The target is an EthD family reductase from Actinomycetes: MGCKVVVCYGHPEDPEAFEAHYRSIHMPLARRVPGLSDYTWGKCRALDGGSPAYHSIASLCFPDAETMHAGLASAEMREAGRDVRNFATGGVTMFTLEEESVQEQVGEV

The starting binder is an antibody Fv with a heavy and a light chain: VH: QITLKESGPTLVKPTQTLTLTCSFSGFSEFSKFFDFGWIRQPPGKALEWLALIDFRDNKYHTTSLKTRLTISKDTSKNQVVLTMTNMDPVDTATYYCARVNLYLDLFGRVIDIWGQGTTVTVSS VL: ELVLTQPPSVSAAPGQKVTISCSGSSSNDDDYDVSWYQQLPGTAPKLLIYDNSKRLSGIPDRFSGSKSGTSATLGITGLQTGDEADYYCGTFDHDENVYVFGGGTELTVL

In silico complex, binder last:
Amino acid sequence: MGCKVVVCYGHPEDPEAFEAHYRSIHMPLARRVPGLSDYTWGKCRALDGGSPAYHSIASLCFPDAETMHAGLASAEMREAGRDVRNFATGGVTMFTLEEESVQEQVGEV
Amino acid sequence: QITLKESGPTLVKPTQTLTLTCSFSGFSEFSKFFDFGWIRQPPGKALEWLALIDFRDNKYHTTSLKTRLTISKDTSKNQVVLTMTNMDPVDTATYYCARVNLYLDLFGRVIDIWGQGTTVTVSS
Amino acid sequence: ELVLTQPPSVSAAPGQKVTISCSGSSSNDDDYDVSWYQQLPGTAPKLLIYDNSKRLSGIPDRFSGSKSGTSATLGITGLQTGDEADYYCGTFDHDENVYVFGGGTELTVL
């Protein structure tokens, strides 16, 4: 169970340029955020084969809320955040969440 | 709903030490992950930032008043305290406590909740 | 050290539009986000706009914000007599870990 910063990217004007910059420049910057327990990114696909609501989603994972807030306050996070302007032409939506394991709750019975 | 309220003396004499307490109510678990600060405003003048205490208890003071200011936090009492030494008539102002939010602008800090303010007069 | 400069006053008639500027002191340093605060007479300031252009929930869309380089602007359309207030821009200085306010702008609605 942990905390996440979720980053949803809108559909960019040039998906190939987005992915090239994201992989080569942005991912290395975002990996430097202190306290990460995991960092994932993936392109979205709609279940009906159509256009999904977002192009891609990143998750910055932290072991607890204190570590997540320290990461959010870091100079490394600010640097990564400023780089978003260089590739995210379809916009960015960001939010946090605390995960609860449903399997652990079910297994408790 | 979270609210902030300043308390302390409304009149102090020159050279005395001012101690102001900010009490917050409507406490939630997220309150311990916010920063808090103090601002003052002399009558008819602009807002002036004084000090910050972050959620990890790091403290920062405006450079011009650094030697006169102390800020502290007691989360068990829902309080933030400002102490200002060697008060002078030019320090007459309304003093505000404030909550500083990391969630609204993840690349910066935003003052999202202000206290009502308390007016402190420094007079002989 | 970052300094934010605002005009001391602006005025316009009810129903009109006004803009309030906020200029940063460093021409090559635009790496900051601006917030706007409204202070009605005799009251504490309140947040209107953050992240240069995002309205706080409950703020009418006739309030708008923008930033280009070191120049930020608060726009108010459809002016009402209740908009008569002091307006402050502000930003957090990450190098010094302190908040910085502009000098404030007094809006008069004639």

The site is a largely helical stretch of the target from A65 to R85, beside the strand residues V92 and M94. It mixes nonpolar side chains such as L72, M77 and V84 with H69 and the positively charged R78, R82 and R85. Numbering is sequential along each chain, not by an antibody scheme. Binder residues are marked heavy or light, and unmarked residues are the target's.

At the start, heavy F33, heavy F55 and heavy Y103 gather around H69, while heavy L106 meets M94 and heavy F107 meets G81. Light D31 forms a salt bridge with R82, and light H94 hydrogen-bonds to R78. Every structure here is predicted, and every statement about binding is inferred from those predictions rather than measured. Each design is built on the template, meaning the best design so far, and compared with it.

Q: What does the pair of swaps heavy F33Y/light D51Y do?

A: This design is expected to be a stronger binder, and it becomes the template. Heavy Y33 keeps a ring against A65 and H69 but lets go of E66. Light Y51 grazes R85, where the aspartate has no lasting contact, and heavy L106 picks up G81. The swaps arrive together, so neither can claim the gain.

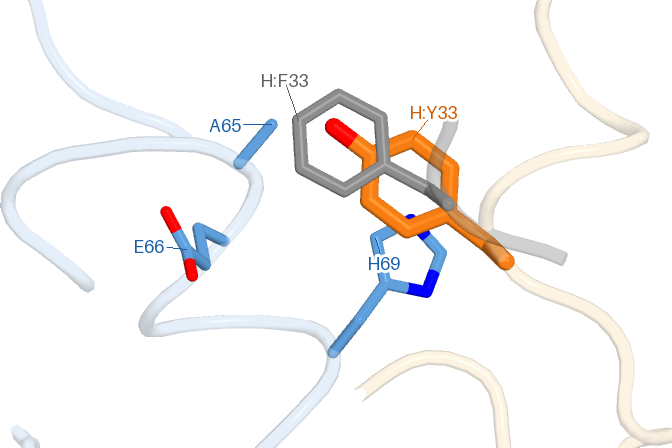
Heavy F33Y beside A65, E66 and H69, with the old side chain in gray, the new one in orange and target residues in blue. Dashes in these pictures mark polar contacts in a single prediction; some don't hold up in repeat predictions, and the text doesn't count them.

Q: How does heavy F30D/D105E/G108W with light H94Y fare?

A: A stronger binder is expected, so all four swaps enter the template. Heavy W108 lies against R78 and R82, which the glycine does not reach. Light Y94 stays against R78 without the histidine's hydrogen bond, and heavy positions 30 and 105 make no steady contact before or after. Heavy L102 loses L72, and heavy L106 loses M94. Aromatic rings stack well on arginine, making the tryptophan a plausible but unproven contributor.

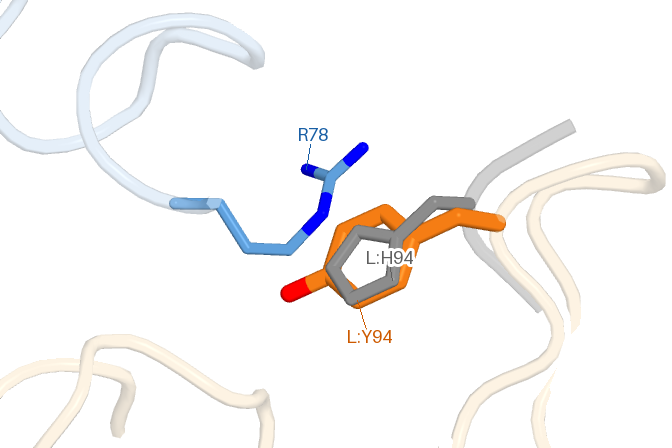
Light H94Y next to R78.

Q: What happens with light Y94K?

A: It is expected to be a weaker binder, and the template keeps its tyrosine. The ring rests on R78, whereas the lysine only brushes it, and heavy R109 now sits near that same arginine. Lost packing and repulsion between positive charges probably account for the drop.

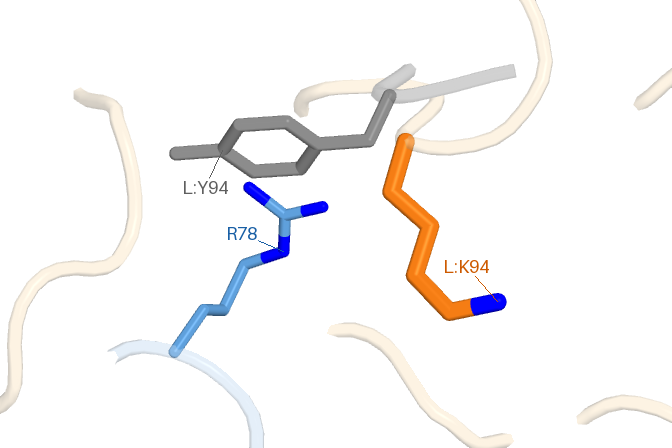
Light Y94K next to R78.

Q: What comes of heavy Y33Q/R56Q/L102I/W108L?

A: The expectation is a far weaker binder, so the template stands. Heavy L108 loses the tryptophan's hold on R78 and R82, and heavy Q56 only skims A70. Heavy Q33 gives up A65 but makes a backbone hydrogen bond with H69, while heavy I102 adds H69 and L72 to A73. The binder shifts, with heavy L106 trading G81 for L72 and M94, and heavy F107 leaving L72. The new contacts apparently cannot make up for those lost.

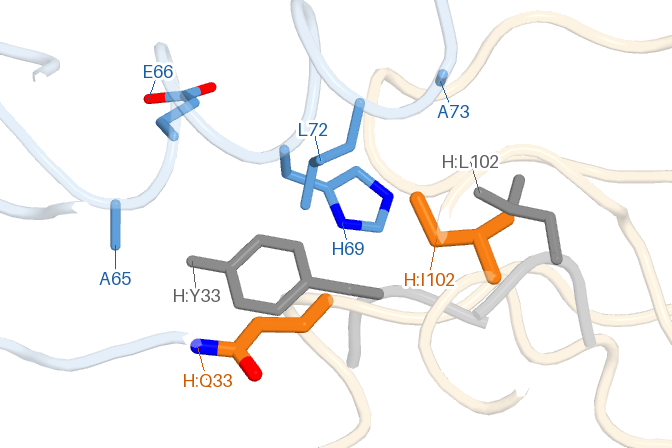
Heavy L102I/Y33Q with A65, E66, H69, L72 and A73.

Q: How does heavy L106Y compare?

A: It is expected to bind about as well, and the leucine stays. The tyrosine extends from G81 to R82, V84 and R85, but light D31 loses its packing against R82. A larger ring seems to fit here, although touching more of the target brings no predicted gain.

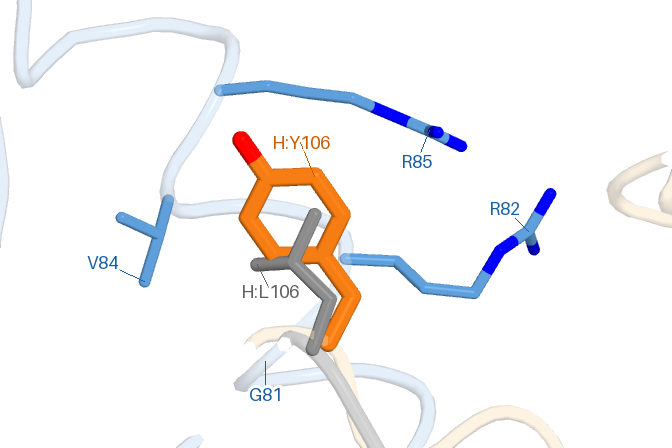
Heavy L106Y among G81, R82, V84 and R85.

Q: What about heavy F107H?

A: This swap is expected to give a weaker binder and is dropped. In the template, the phenylalanine nestles against L72, M77 and M94, whereas the histidine holds no steady contact. A smaller, more polar ring is probably a poor partner for these greasy side chains.

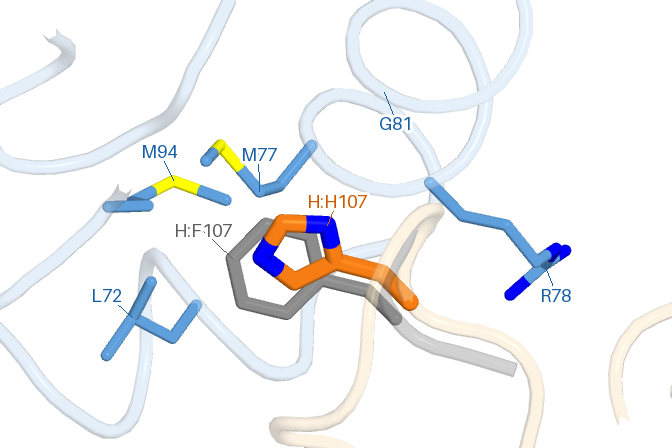
Heavy F107H with L72, M77, R78, G81 and M94.

Q: Where does heavy Y33L/L106I with light D31E/D33F lead?

A: The design is expected to be a far weaker binder and is set aside. It cannot be placed reliably on the target, so there are no new contacts to explain the result. In the template, heavy Y33 meets A65 and H69, heavy L106 meets G81, light D31 pairs with R82, and light D33 forms salt bridges with R82 and R85. Removing the charge of light D33 is one possible cause.

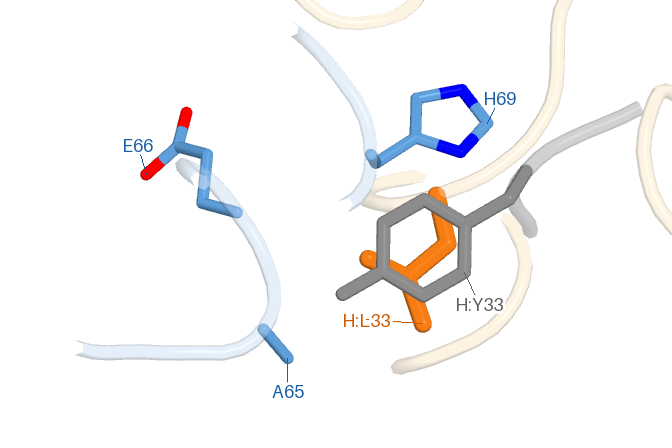
Heavy Y33L with A65, E66 and H69.

Q: What is the effect of heavy F55P/R56N/L102D/L106F?

A: A far weaker binder is expected, leaving the template unchanged. Heavy P55 keeps A73 but loses H69, and heavy N56 hydrogen-bonds to the backbone of A70. Heavy D102 leaves A73 for a salt bridge with R78, and heavy F106 moves from G81 to V84, V92 and M94. The binder settles differently, with heavy Y103 parted from H69 and L72. The lost aromatic packing may outweigh the new polar bonds.

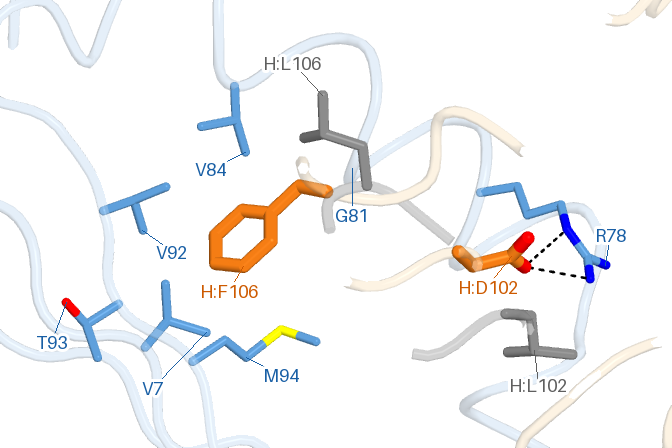
Heavy L106F/L102D with target residues including R78, G81, V84, V92 and M94.

Q: How does heavy E105D turn out?

A: It is expected to be a stronger binder and becomes the template, restoring the starting residue. Neither acid touches the target steadily. Next door, however, heavy L106 gains V92 and M94, while heavy Y103 loses its packing against H69. The effect looks indirect: the shorter side chain may let the loop settle closer to the strand.

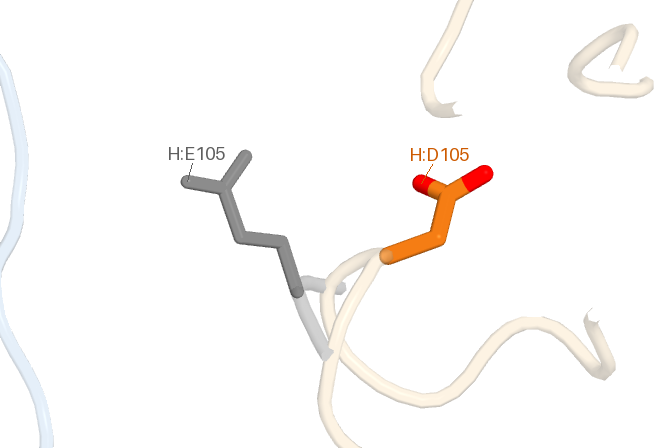
Heavy E105D, with no target residue close enough to draw.

Q: What follows from heavy F55H/L106I with light D31W/Y51E?

A: This combination is expected to bind far more weakly and is not kept. Light W31 lies against R78 and R82 and makes a backbone hydrogen bond with R82, but the salt bridge is gone. Light E51 loses the tyrosine's contact with R85, and heavy H55 scarcely reaches H69 and A73. Heavy I106 keeps M94 but trades G81, V84 and V92 for L72, while heavy F107 leaves L72 and M77. The losses are too widespread to blame on one swap.

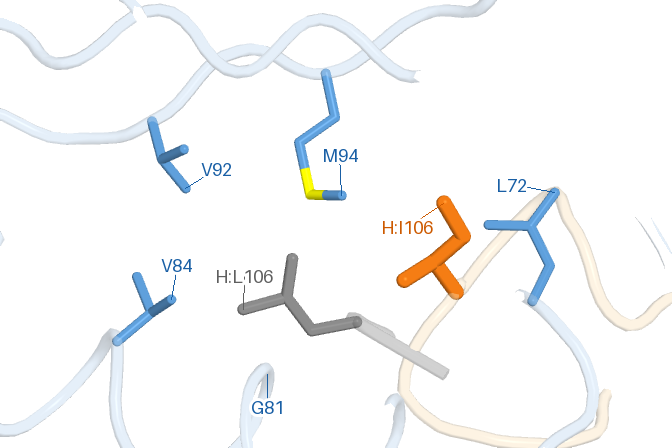
Heavy L106I with L72, G81, V84, V92 and M94.

Q: What does heavy L106S/light Y94E do?

A: The result is expected to be a far weaker binder, and the template holds. The small, polar serine gives up the leucine's contacts with G81, V84, V92 and M94. Light E94 stays against R78 and adds a salt bridge. Uncovering the nonpolar patch seems the likelier cause, though losing the ring of light Y94 may also matter.

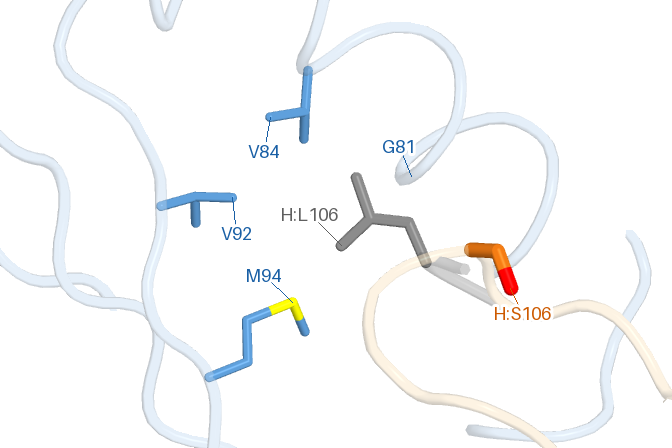
Heavy L106S with G81, V84, V92 and M94.

Q: How about heavy Y33W/F55V?

A: Expect a weaker binder, so neither swap is carried forward. Heavy W33 reaches beyond H69 to M68 and T96, but heavy V55 loses the phenylalanine's contacts with H69 and A73. Valine is probably too short to span the gap, and the larger ring nearby does not appear to compensate.

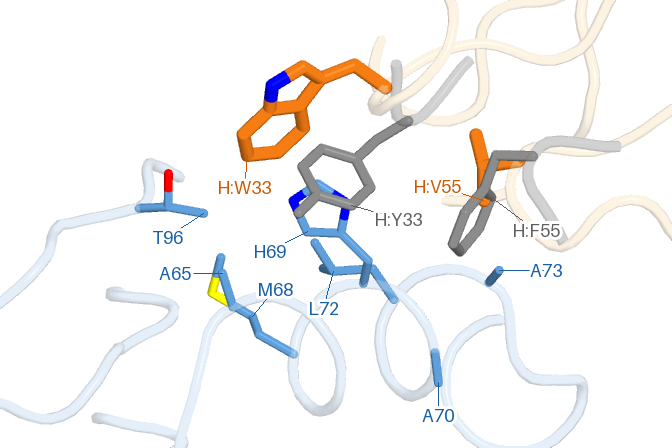
Heavy Y33W/F55V with target residues including M68, H69, A73 and T96.

Q: What happens with heavy L102Y/L106Q?

A: The pair is expected to make a weaker binder, and both leucines remain. Heavy Y102 adds L72 to A73, and heavy F107 gains R78. Heavy Q106 keeps G81 and V84 but loses V92 and M94. A polar amide may suit that nonpolar strand surface poorly, although its effect cannot be separated from the tyrosine's.

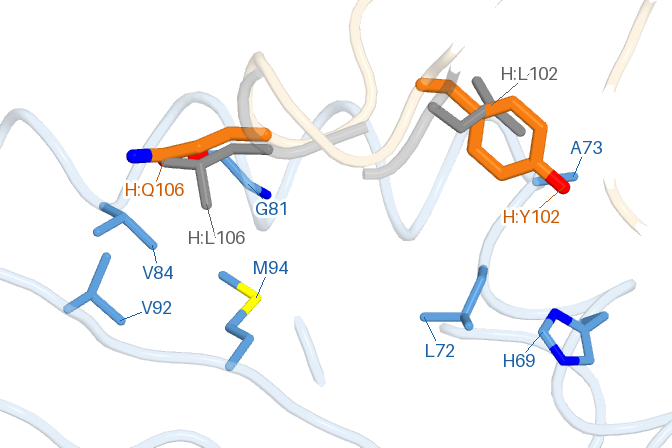
Heavy L106Q/L102Y with H69, L72, A73, G81, V84, V92 and M94.

Q: How does heavy F107Y fare?

A: A weaker binder is expected, and the phenylalanine stays. The tyrosine meets the same L72, M77 and M94, so its own contacts do not explain the drop, but heavy L106 slips off V84 and V92. The added hydroxyl may be costly to bury, or it may nudge the loop.

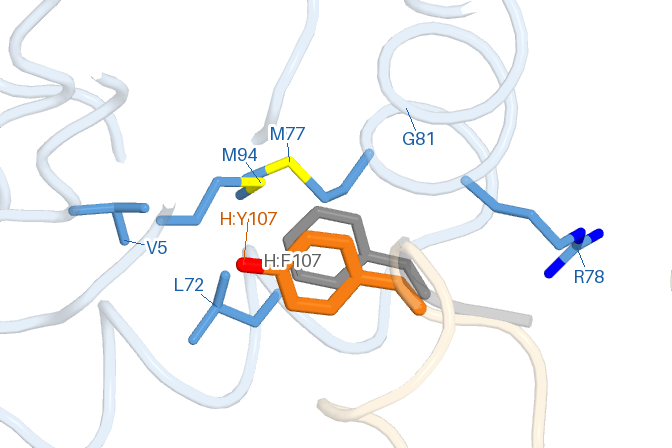
Heavy F107Y with V5, L72, M77, R78, G81 and M94.

Q: What comes of heavy Y33Q/light D33Y?

A: This design is expected to be a far weaker binder and does not replace the template. Light Y33 only brushes R82 and R85, where the aspartate forms salt bridges. Heavy Q33 still meets H69, but heavy F55 moves from A73 to A70, and heavy L106 loses V84 and V92. Lost charge pairing is a reasonable explanation, and the missing heavy-chain ring may add to it.

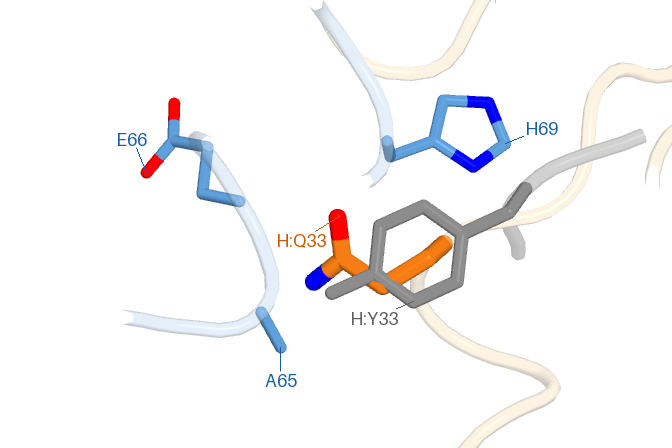
Heavy Y33Q with A65, E66 and H69.

The best design overall carries heavy F30D/F33Y/G108W and light D51Y/H94Y. It is expected to be a far stronger binder than the start, and its interface is predicted with confidence.

Its sequence is: VH: QITLKESGPTLVKPTQTLTLTCSFSGFSEDSKYFDFGWIRQPPGKALEWLALIDFRDNKYHTTSLKTRLTISKDTSKNQVVLTMTNMDPVDTATYYCARVNLYLDLFWRVIDIWGQGTTVTVSS VL: ELVLTQPPSVSAAPGQKVTISCSGSSSNDDDYDVSWYQQLPGTAPKLLIYYNSKRLSGIPDRFSGSKSGTSATLGITGLQTGDEADYYCGTFDYDENVYVFGGGTELTVL

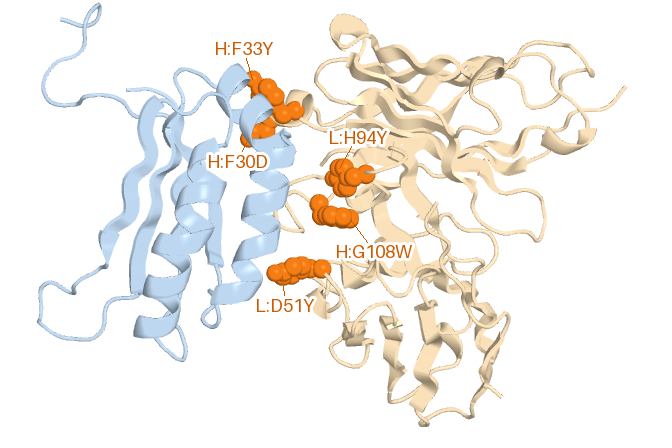
The whole final complex, with the target in pale blue, the binder in pale orange and the side chains that differ from the start as orange spheres.

Against this target, the predictions favor a nonpolar tip on the heavy chain's third binding loop. Heavy F107 covers L72, M77 and M94, and does better than histidine or tyrosine. Heavy L106 covers G81, V84, V92 and M94, and tyrosine is tolerated there in an earlier template. Beside them, heavy position 105 does better with aspartate than glutamate, despite making no steady contact.

Around the target's arginines, the predictions favor both acids and rings: light D31 and light D33 for salt bridges, with heavy W108, light Y51 and light Y94 for packing. Near H69 and L72, they favor keeping the aromatic heavy Y33, heavy F55 and heavy Y103, with heavy L102 against A73 and heavy R56 against A70. Most of these preferences rest on combined swaps or contacts alone, so they are less certain.

The predictions argue against lysine facing R78, against small or flexible polar side chains on the nonpolar patch, and against giving up the light chain's salt bridges. A new hydrogen bond or salt bridge is not enough to rescue the designs that lose established packing elsewhere.